The target was a type II toxin-antitoxin system RelE/ParE family toxin from Hyphomicrobiaceae.

Target sequence: MSTKLPPLGPKSLRLTHKAEADFDDIIDYIDSEAGDDTAQRFADALDAELAKLALLGHGGVSREALSPGLRLTVFGNYSIYFRLTDDETIIVRILHGARDIAQIPFGDET

Starting minibinder sequence: MSEKRIIRREARRLARQAVVELVRLLFEGDFERIEEEIEYYQEIVEIIREEGVGDDPRSRRIERLFDEIREAMDREDPRELAYEIYEEFFDA

A model of the two together, with the target as the first chain:
């Protein structure tokens, strides 16, 4: 009897080309700094977070001022920027939280 | 990037894709599509295993996911099991 929030249900998960590159860059960085075992554990944890966003089909906080429909959630030291459509959770970028995002375009995503 | 690292990256991406799509289909009750998708993913798992020197733990986890999804389809309320399967996949 859940009358407070309607469930949105799961969506397909898609990462933009830039988000896939962001993911790979993060894993390569951690591998260089802390080794393969640490990098693979982080990759698994980050994949779990991305899948969770798709499975729940909602979440994050609105960042409409940066771009229409844009949402943000935080995972460790990283900011995950994403959009929710009727059918998809689209991961737009995965950026280190200290990064200056003022000049980053969050527009059309392929 | 070494061939071994490329294969691991592709296996990781396959695992993410498989768990999201199969859990979604289980949640939606699209059981006919689930069987088709499992066979599709199994073929890809076999290709990755052949290229990746055989005994890949991530490939075994994906195949365990297939078994759990099939078993959940026979249960009274597969939607409750969908979230448990998702959590177990990433915790194991």
């Amino acid at each position: 009897m859940s009358t407070k929030l309607p469930p949105l249900g799961p969506k397909s998960l898609r990462l933009t080309h830039k988000a896939e590159a962001d993911f790979d860059d993060i894993i390569d960085y951690i591998d260089s700094e802390a080794g393969d075992d640490t990098a693979q554990r982080f990759a698994d944890a980050l994949d779990a977070e991305l899948a969770k966003l798709a499975l729940l089909g909602h979440g994050g906080v609105s960042r409409e001022a940066l771009s229409p429909g844009l949402r943000l959630t935080v995972f460790g030291n990283y900011s995950i920027y994403f959009r929710l459509t009727d059918d998809e959770t689209i991961i737009v970028r995965i950026l280190h939280g200290a990064r200056d995002i003022a000049q980053i375009p969050f527009g059309d995503e392929t | 990037m070494s061939e071994k690292r490329i294969i691991r990256r592709e296996a990781r991406r396959l695992a993410r894709q498989a768990v999201v799509e199969l859990v979604r289909l289980l949640f939606e009750g699209d059981f006919e599509r689930i069987e088709e998708e499992i066979e599709y993913y199994q073929e890809i798992v076999e290709i990755i295993r052949e290229e990746g020197v055989g005994d890949d733990p991530r490939s075994r986890r994906i195949e365990r996911l297939f078994d759990e999804i099939r078993e959940a389809m026979d249960r009274e309320d597969p939607r409750e099991l969908a979230y448990e399967i998702y959590e177990e996949f990433f915790d194991a």

All structures and binding outcomes described here were computed predictions, and none was measured experimentally.

## Mutant 1

The binder edits p.Arg8Tyr and p.Tyr83Ile replaced a helix 1 arginine salt-bridged to target Asp36 and a helix 4 tyrosine resting on target Leu55. This mutant was predicted to be a far weaker hit than the starting design, which remained the baseline. Neither new residue kept a steady contact, so the lost charge pair, the lost ring packing or both could have been responsible.

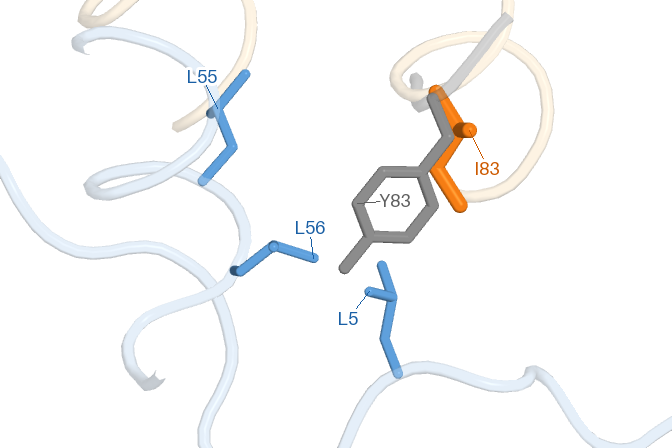
The p.Tyr83Ile site near target Leu5, Leu55 and Leu56, with the old side chain gray, the new one orange and target residues blue. Dashes in these pictures mark polar contacts in a single prediction; the discussion ignores those that don't recur across predictions.

## Mutant 2

In p.Arg24Lys and p.Arg61Lys, lysines replaced a helix 1 arginine lying against target Pro10 and Lys11 and a helix 3 arginine grazing target Asp44. The prediction read as a probable gain in affinity, and both edits entered the baseline. Lys24 kept the same partners, while Lys61 had no lasting contact. Elsewhere, binder Arg12 paired with target Asp44, binder Arg13 packed against target Glu20, and binder Tyr83 hydrogen-bonded to the target's Leu55 backbone, suggesting an indirect benefit.

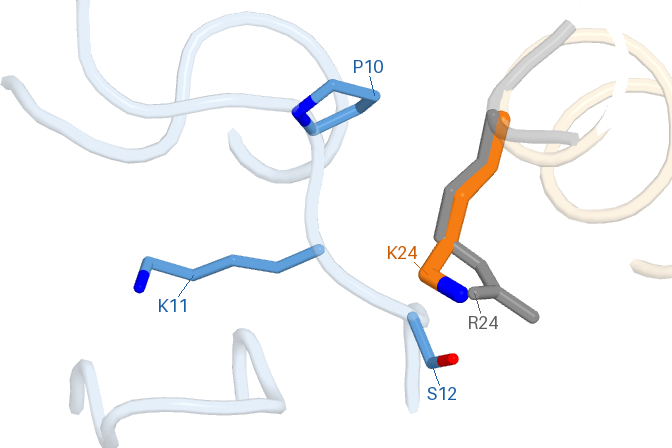
The p.Arg24Lys site beside target Pro10, Lys11 and Ser12.

## Mutant 3

The edits p.Arg8Met and p.Arg16His both fell in helix 1. Arg8 had engaged target Asp36 and Gln40, while Arg16 had lain against target Leu13 and Leu15 and formed salt bridges with Glu20 and Asp47. Modelled binding moved sharply downward, and the baseline stood. The binder could not be placed with confidence, leaving its contacts unknown. Neutral methionine and the shorter, mostly uncharged histidine were probably poor partners for these carboxylates.

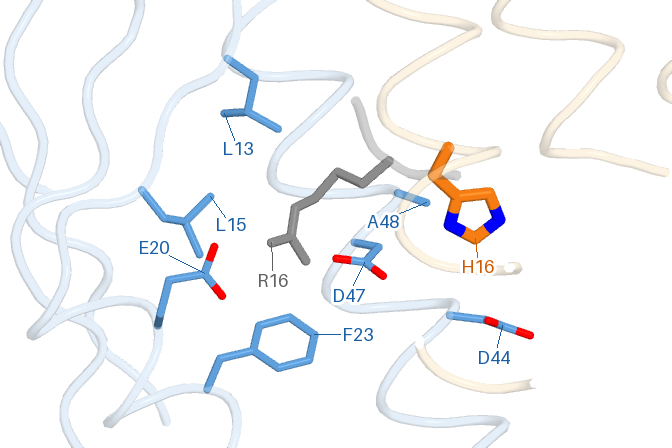
The p.Arg16His site with target residues including Leu13, Leu15, Glu20 and Asp47.

## Mutant 4

With p.Phe27Tyr, a hydroxyl was added to the helix 1 ring touching target Pro10. With p.Tyr86Phe, one was removed from a helix 4 residue that touched target Ala51, Lys52 and Leu55 and hydrogen-bonded to the Ala48 backbone. The mutant was a stronger predicted hit and became the baseline. Both rings kept their packing, and the lost hydrogen bond appeared dispensable. Binder Tyr83 reached target Leu56, and binder Arg12 traded target Gln40 and Asp44 for Asp24. Phenylalanine may have suited its largely nonpolar surroundings, although neither edit was tested alone.

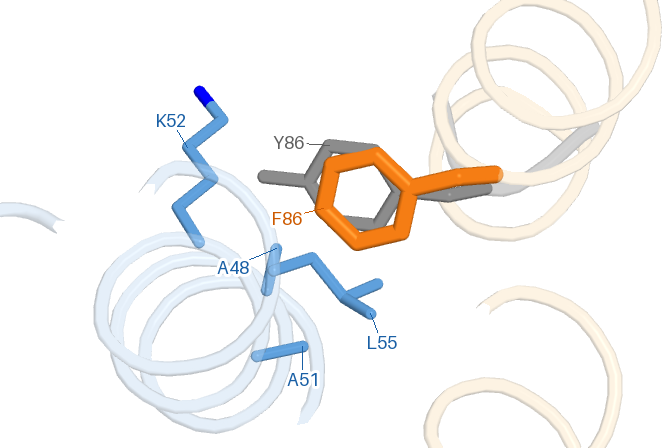
The p.Tyr86Phe site among target Ala48, Ala51, Lys52 and Leu55.

## Mutant 5

The adjacent edits p.Val23Lys and p.Lys24Arg altered helix 1 where Val23 met target Leu55 and Lys24 met target Pro10 and Lys11. The computed result pointed to a large loss in affinity, and neither edit was kept. No reliable binding arrangement emerged. Since arginine at position 24 had been compatible with the starting interface, the likelier cause was a charged lysine facing the target's leucine.

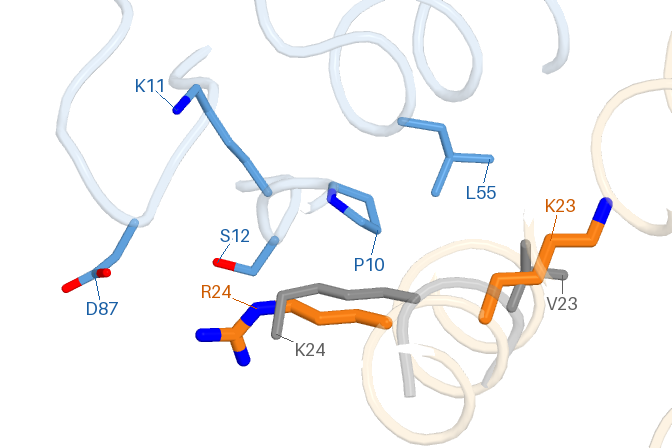
The p.Val23Lys and p.Lys24Arg sites with target Pro10, Lys11, Ser12, Leu55 and Asp87.

## Mutant 6

The edit p.Arg13Glu reversed a helix 1 charge paired with target Glu20 and Asp24, while p.Arg58Lys shortened a helix 3 residue bonded to target Gln40 and Asp44. Predicted binding moved downward, leaving the baseline unchanged. Glu13 sat close to those same helical acids, Glu20 and Asp24, and probably repelled them. Binder Arg12 also lost its bridge to target Asp24, and Lys58 held target Asp44 but released Gln40.

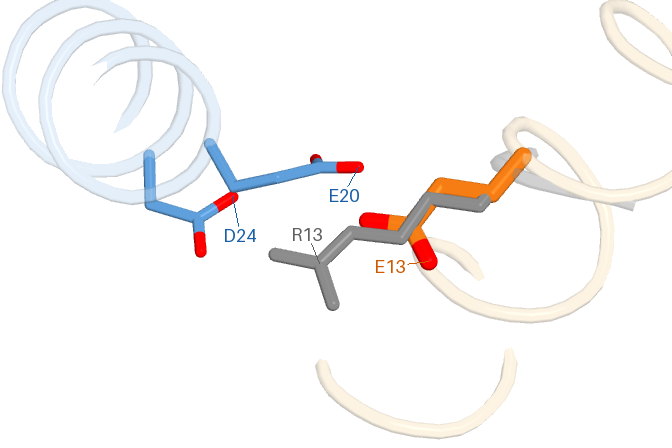
The p.Arg13Glu site opposite target Glu20 and Asp24.

## Mutant 7

Here p.Arg13Ala truncated the same partner of target Glu20 and Asp24, and p.Tyr27Glu replaced the ring on target Pro10. The mutant was modelled as a much weaker hit than the baseline and was set aside. Ala13 made no stable contact, Glu27 still touched the proline, and binder Tyr83 left target Leu56. Losing the salt bridges may have been costly even without repulsion, and a carboxylate probably covered proline less well than a ring.

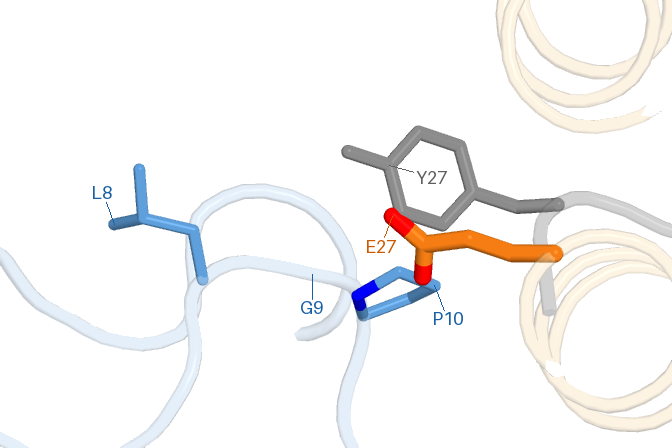
The p.Tyr27Glu site near target Leu8, Gly9 and Pro10.

## Mutant 8

The reversion p.Lys24Arg, beside target Pro10 and Lys11, was combined with p.Phe86Arg, at the ring contacting target Ala51, Lys52 and Leu55. A large loss in affinity was the predicted reading, so the baseline stayed. Arg24 retained its partners, but Arg86 kept only target Leu55. Binder Val20 shifted from target Leu55 to Ala54, and packing on target Gln40 and Leu56 lapsed. A flexible, charged side chain was probably a poor substitute for the hydrophobic ring.

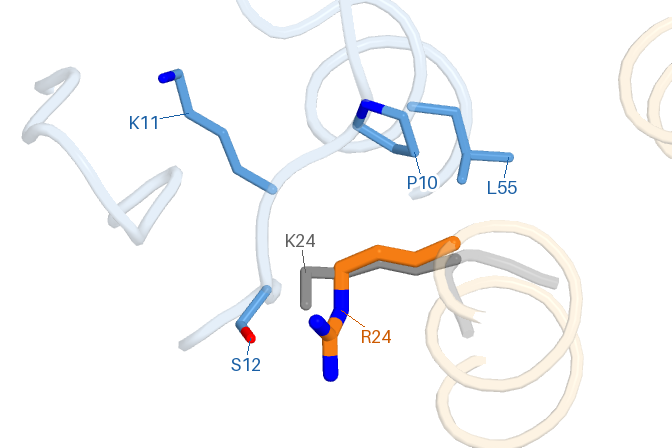
The p.Lys24Arg site with target Pro10, Lys11, Ser12 and Leu55.

## Mutant 9

In helix 1, p.Val20Tyr enlarged a residue nestled among target Ser12, Leu13, Ala51 and Leu55, and p.Glu28Lys changed one that only brushed target Pro10. Computed binding fell steeply relative to the baseline, and both edits were dropped. Tyr20 touched target Leu13, Ala51 and Ala54, while binder Glu21 and Val23 lost their respective holds on target Ser12 and Leu55. The bulky ring may have pushed its neighbours off the surface.

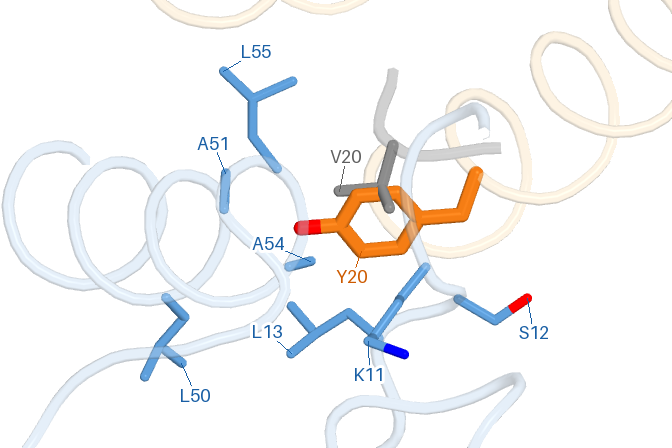
The p.Val20Tyr site among target residues including Ser12, Leu13, Ala51, Ala54 and Leu55.

## Mutant 10

The edits p.Tyr83Asp and p.Phe86Gly replaced helix 4 rings, the former lying on target Leu56 and the latter on target Ala51, Lys52 and Leu55. The result was a far weaker predicted hit, and the baseline was retained. Asp83 found no steady partner, and Gly86 scarcely reached target Leu55. The loss of nonpolar packing was a likely cause, and glycine may also have loosened the helix.

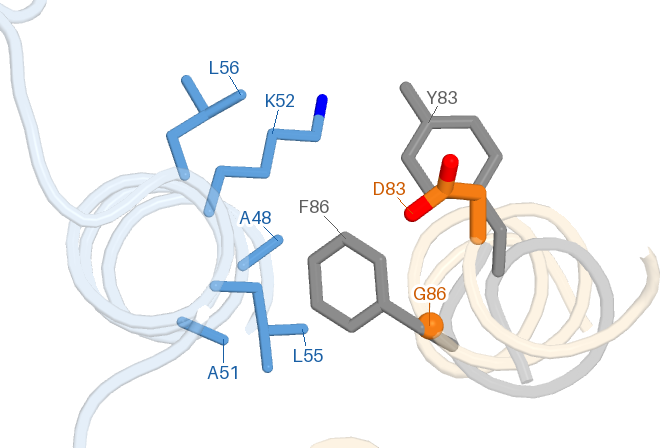
The p.Tyr83Asp and p.Phe86Gly sites with target Ala48, Ala51, Lys52, Leu55 and Leu56.

## Mutant 11

The edit p.Arg8Ala shortened the partner of target Asp36 and Gln40, while p.Val20Ile added a carbon amid target Ser12, Leu13, Ala51 and Leu55. The prediction indicated a probable large loss in affinity, and neither edit was adopted. Ala8 merely skimmed target Gln40, and Ile20 exchanged target Ser12 and Leu55 for Ala54. Binder Tyr27 gained target Gly9, but other helix 1 arginines lost contacts with target Glu20 and Asp24. Either the missing charge or crowding at position 20 could have explained the result.

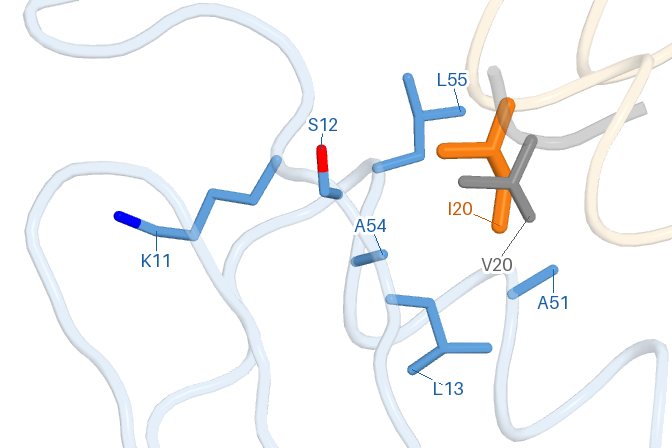
The p.Val20Ile site with target Lys11, Ser12, Leu13, Ala51, Ala54 and Leu55.

## Mutant 12

In p.Arg9Met and p.Tyr27Trp, the residues replaced were a helix 1 arginine salt-bridged to target Asp24 and the tyrosine on target Pro10. Binding was predicted to move downward, so the baseline held. Met9 hardly touched target Asp24, whereas Trp27 covered target Gly9 as well as Pro10. Binder Arg12, Arg13 and Arg58 also shed contacts. Any benefit from the broader ring was apparently too small to offset the weakened polar network.

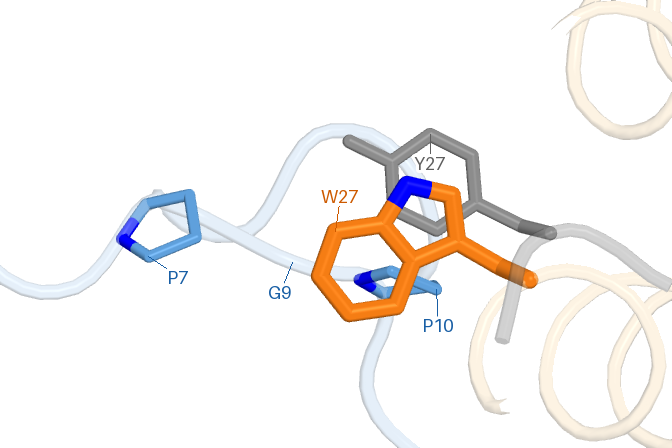
The p.Tyr27Trp site near target Pro7, Gly9 and Pro10.

## Mutant 13

The edit p.Glu21Pro replaced a helix 1 residue hydrogen-bonded to target Ser12, and p.Arg58Lys again changed the partner of target Gln40 and Asp44. This mutant was computed to be a much weaker hit than the baseline and went no further. Pro21 had no lasting contact, Lys58 kept only target Asp44, and binder Arg13 stopped packing against target Glu20. Proline, which lacks a backbone amide hydrogen, may have distorted the main binding helix, though the lysine could have contributed.

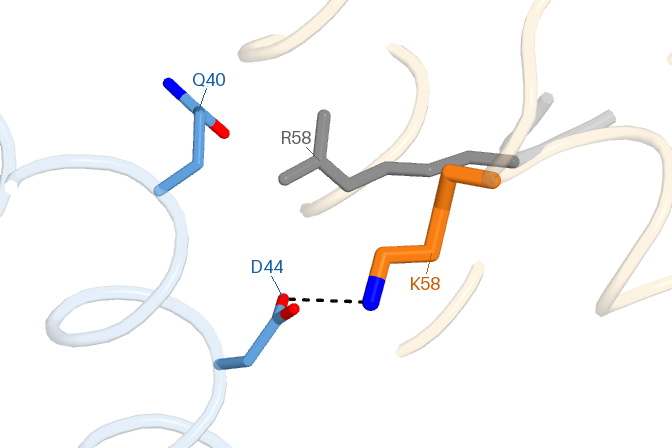
The p.Arg58Lys site beside target Gln40 and Asp44.

## Mutant 14

With p.Glu28Leu, an acid at the fringe of target Pro10 became nonpolar, and p.Phe90Val shrank a helix 4 residue lying across target Asp47, Ala48 and Ala51. The modelled outcome was a probable gain in affinity, and both edits joined the baseline. Leu28 had no steady partner, Val90 touched only target Ala48, and binder Lys24 gained a hydrogen bond to target Ser12. Binder Arg9 lost its packing on target Asp24 but kept the salt bridge. These contacts did not clearly explain the gain.

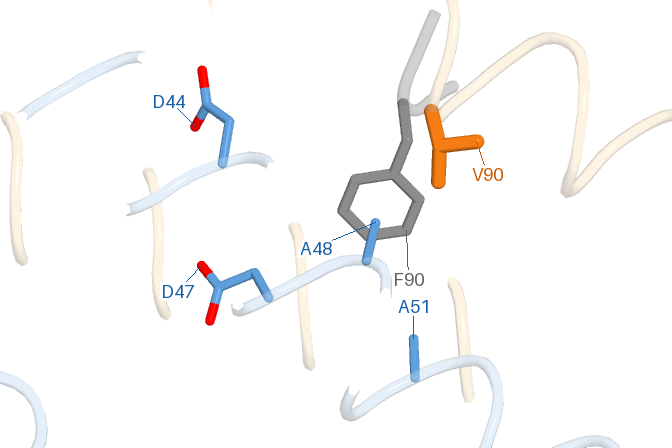
The p.Phe90Val site with target Asp44, Asp47, Ala48 and Ala51.

## Mutant 15

The edit p.Arg9Ala trimmed a side chain paired with target Asp24, while p.Ile85Leu changed a helix 4 residue with no regular target contact. Predicted binding dropped far below the baseline, which was kept. Neither new residue engaged the target. The lost salt bridge was the simplest explanation, consistent with the earlier methionine at position 9, although an effect of Leu85 on the binder's fold remained possible.

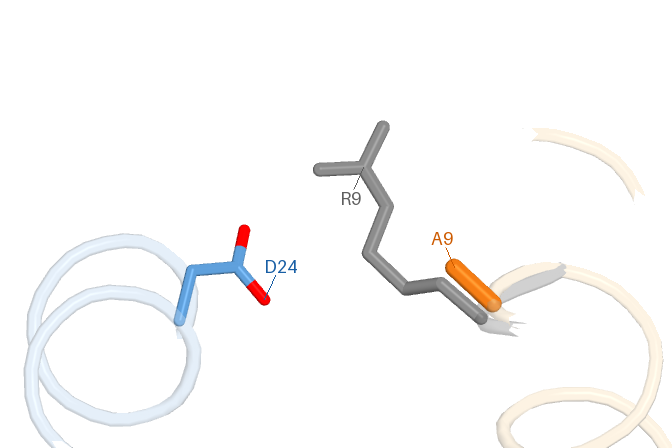
The p.Arg9Ala site opposite target Asp24.

## Mutant 16

In p.Ala15Lys, a charge was placed at a helix 1 position lacking any steady contact, and p.Arg58Asn replaced the arginine bonded to target Gln40 and Asp44. The mutant was predicted to be a comparable hit, and the baseline was left as it was. Lys15 formed a salt bridge with target Asp44, which Asn58 only grazed. The new lysine may have compensated by supplying the charge from another helix.

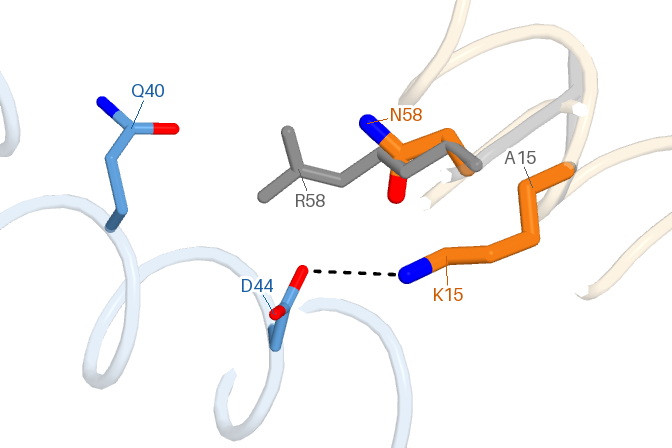
The p.Ala15Lys and p.Arg58Asn sites near target Gln40 and Asp44.

## Mutant 17

The edit p.Val23Ile enlarged the residue against target Leu55, and p.Glu87Arg reversed a helix 4 charge in marginal contact with target Lys52. The prediction suggested no real difference in affinity, and neither edit was carried forward. Ile23 stayed on target Leu55, while Arg87 had no stable partner. Binder Tyr27 and Tyr83 gained contacts with target Leu8, but Tyr83 left target Leu55 and binder Val20 left target Ser12. These gains and losses may have cancelled.

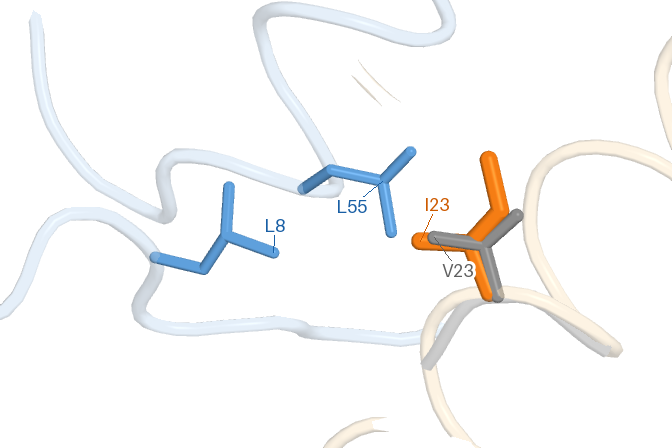
The p.Val23Ile site with target Leu8 and Leu55.

## The resulting design and the target's preferences

The best design was mutant 14, predicted to bind far better than the start and with a confidently modelled interface. It carried p.Arg24Lys, p.Phe27Tyr, p.Glu28Leu, p.Arg61Lys, p.Tyr86Phe and p.Phe90Val.

Final sequence: MSEKRIIRREARRLARQAVVELVKLLYLGDFERIEEEIEYYQEIVEIIREEGVGDDPRSRKIERLFDEIREAMDREDPRELAYEIFEEFVDA

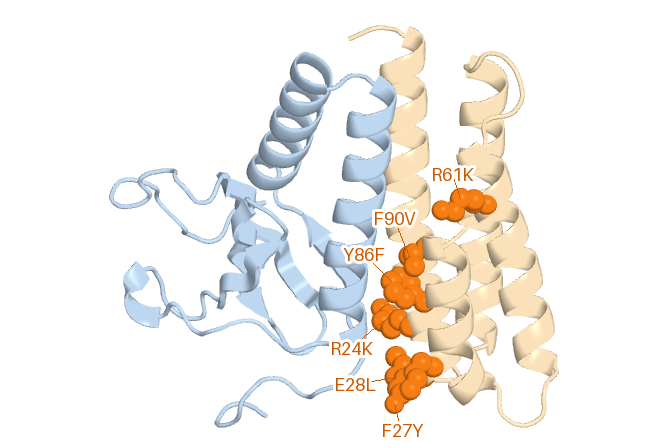
The whole final complex, with the target pale blue, the binder pale orange and side chains that differ from the start as orange spheres.

Because edits always came in pairs, preferences at single positions remained inferences. Above all, the predictions favored a row of helix 1 arginines facing the target's acids. Binder Arg5 paired with target Asp31, Arg8 with Asp36, Arg9 with Asp24, Arg12 with Asp47, Arg13 with Glu20 and Asp24, and Arg16 with Glu20 and Asp47. Target Asp44 appeared to accept a positive partner from either binder Arg58 or a lysine at position 15.

Beside this charged surface, the predictions favored closely fitted nonpolar groups around target Leu13, Ala48, Ala51 and Leu55. On the binder these were valine at 20, valine or isoleucine at 23, and the rings of Tyr83 and Phe86, with valine sufficient at 90. Target Pro10 to Ser12 was well served by binder Tyr27, Lys24 and the hydrogen-bonding Glu21.

The predictions disfavored mutants that removed the arginine at binder position 8, 9, 13 or 16, enlarged Val20, or put a charge at 23, 27, 83 or 86. They likewise argued against removing the rings at 83 and 86, or introducing proline or glycine into the contacting helices.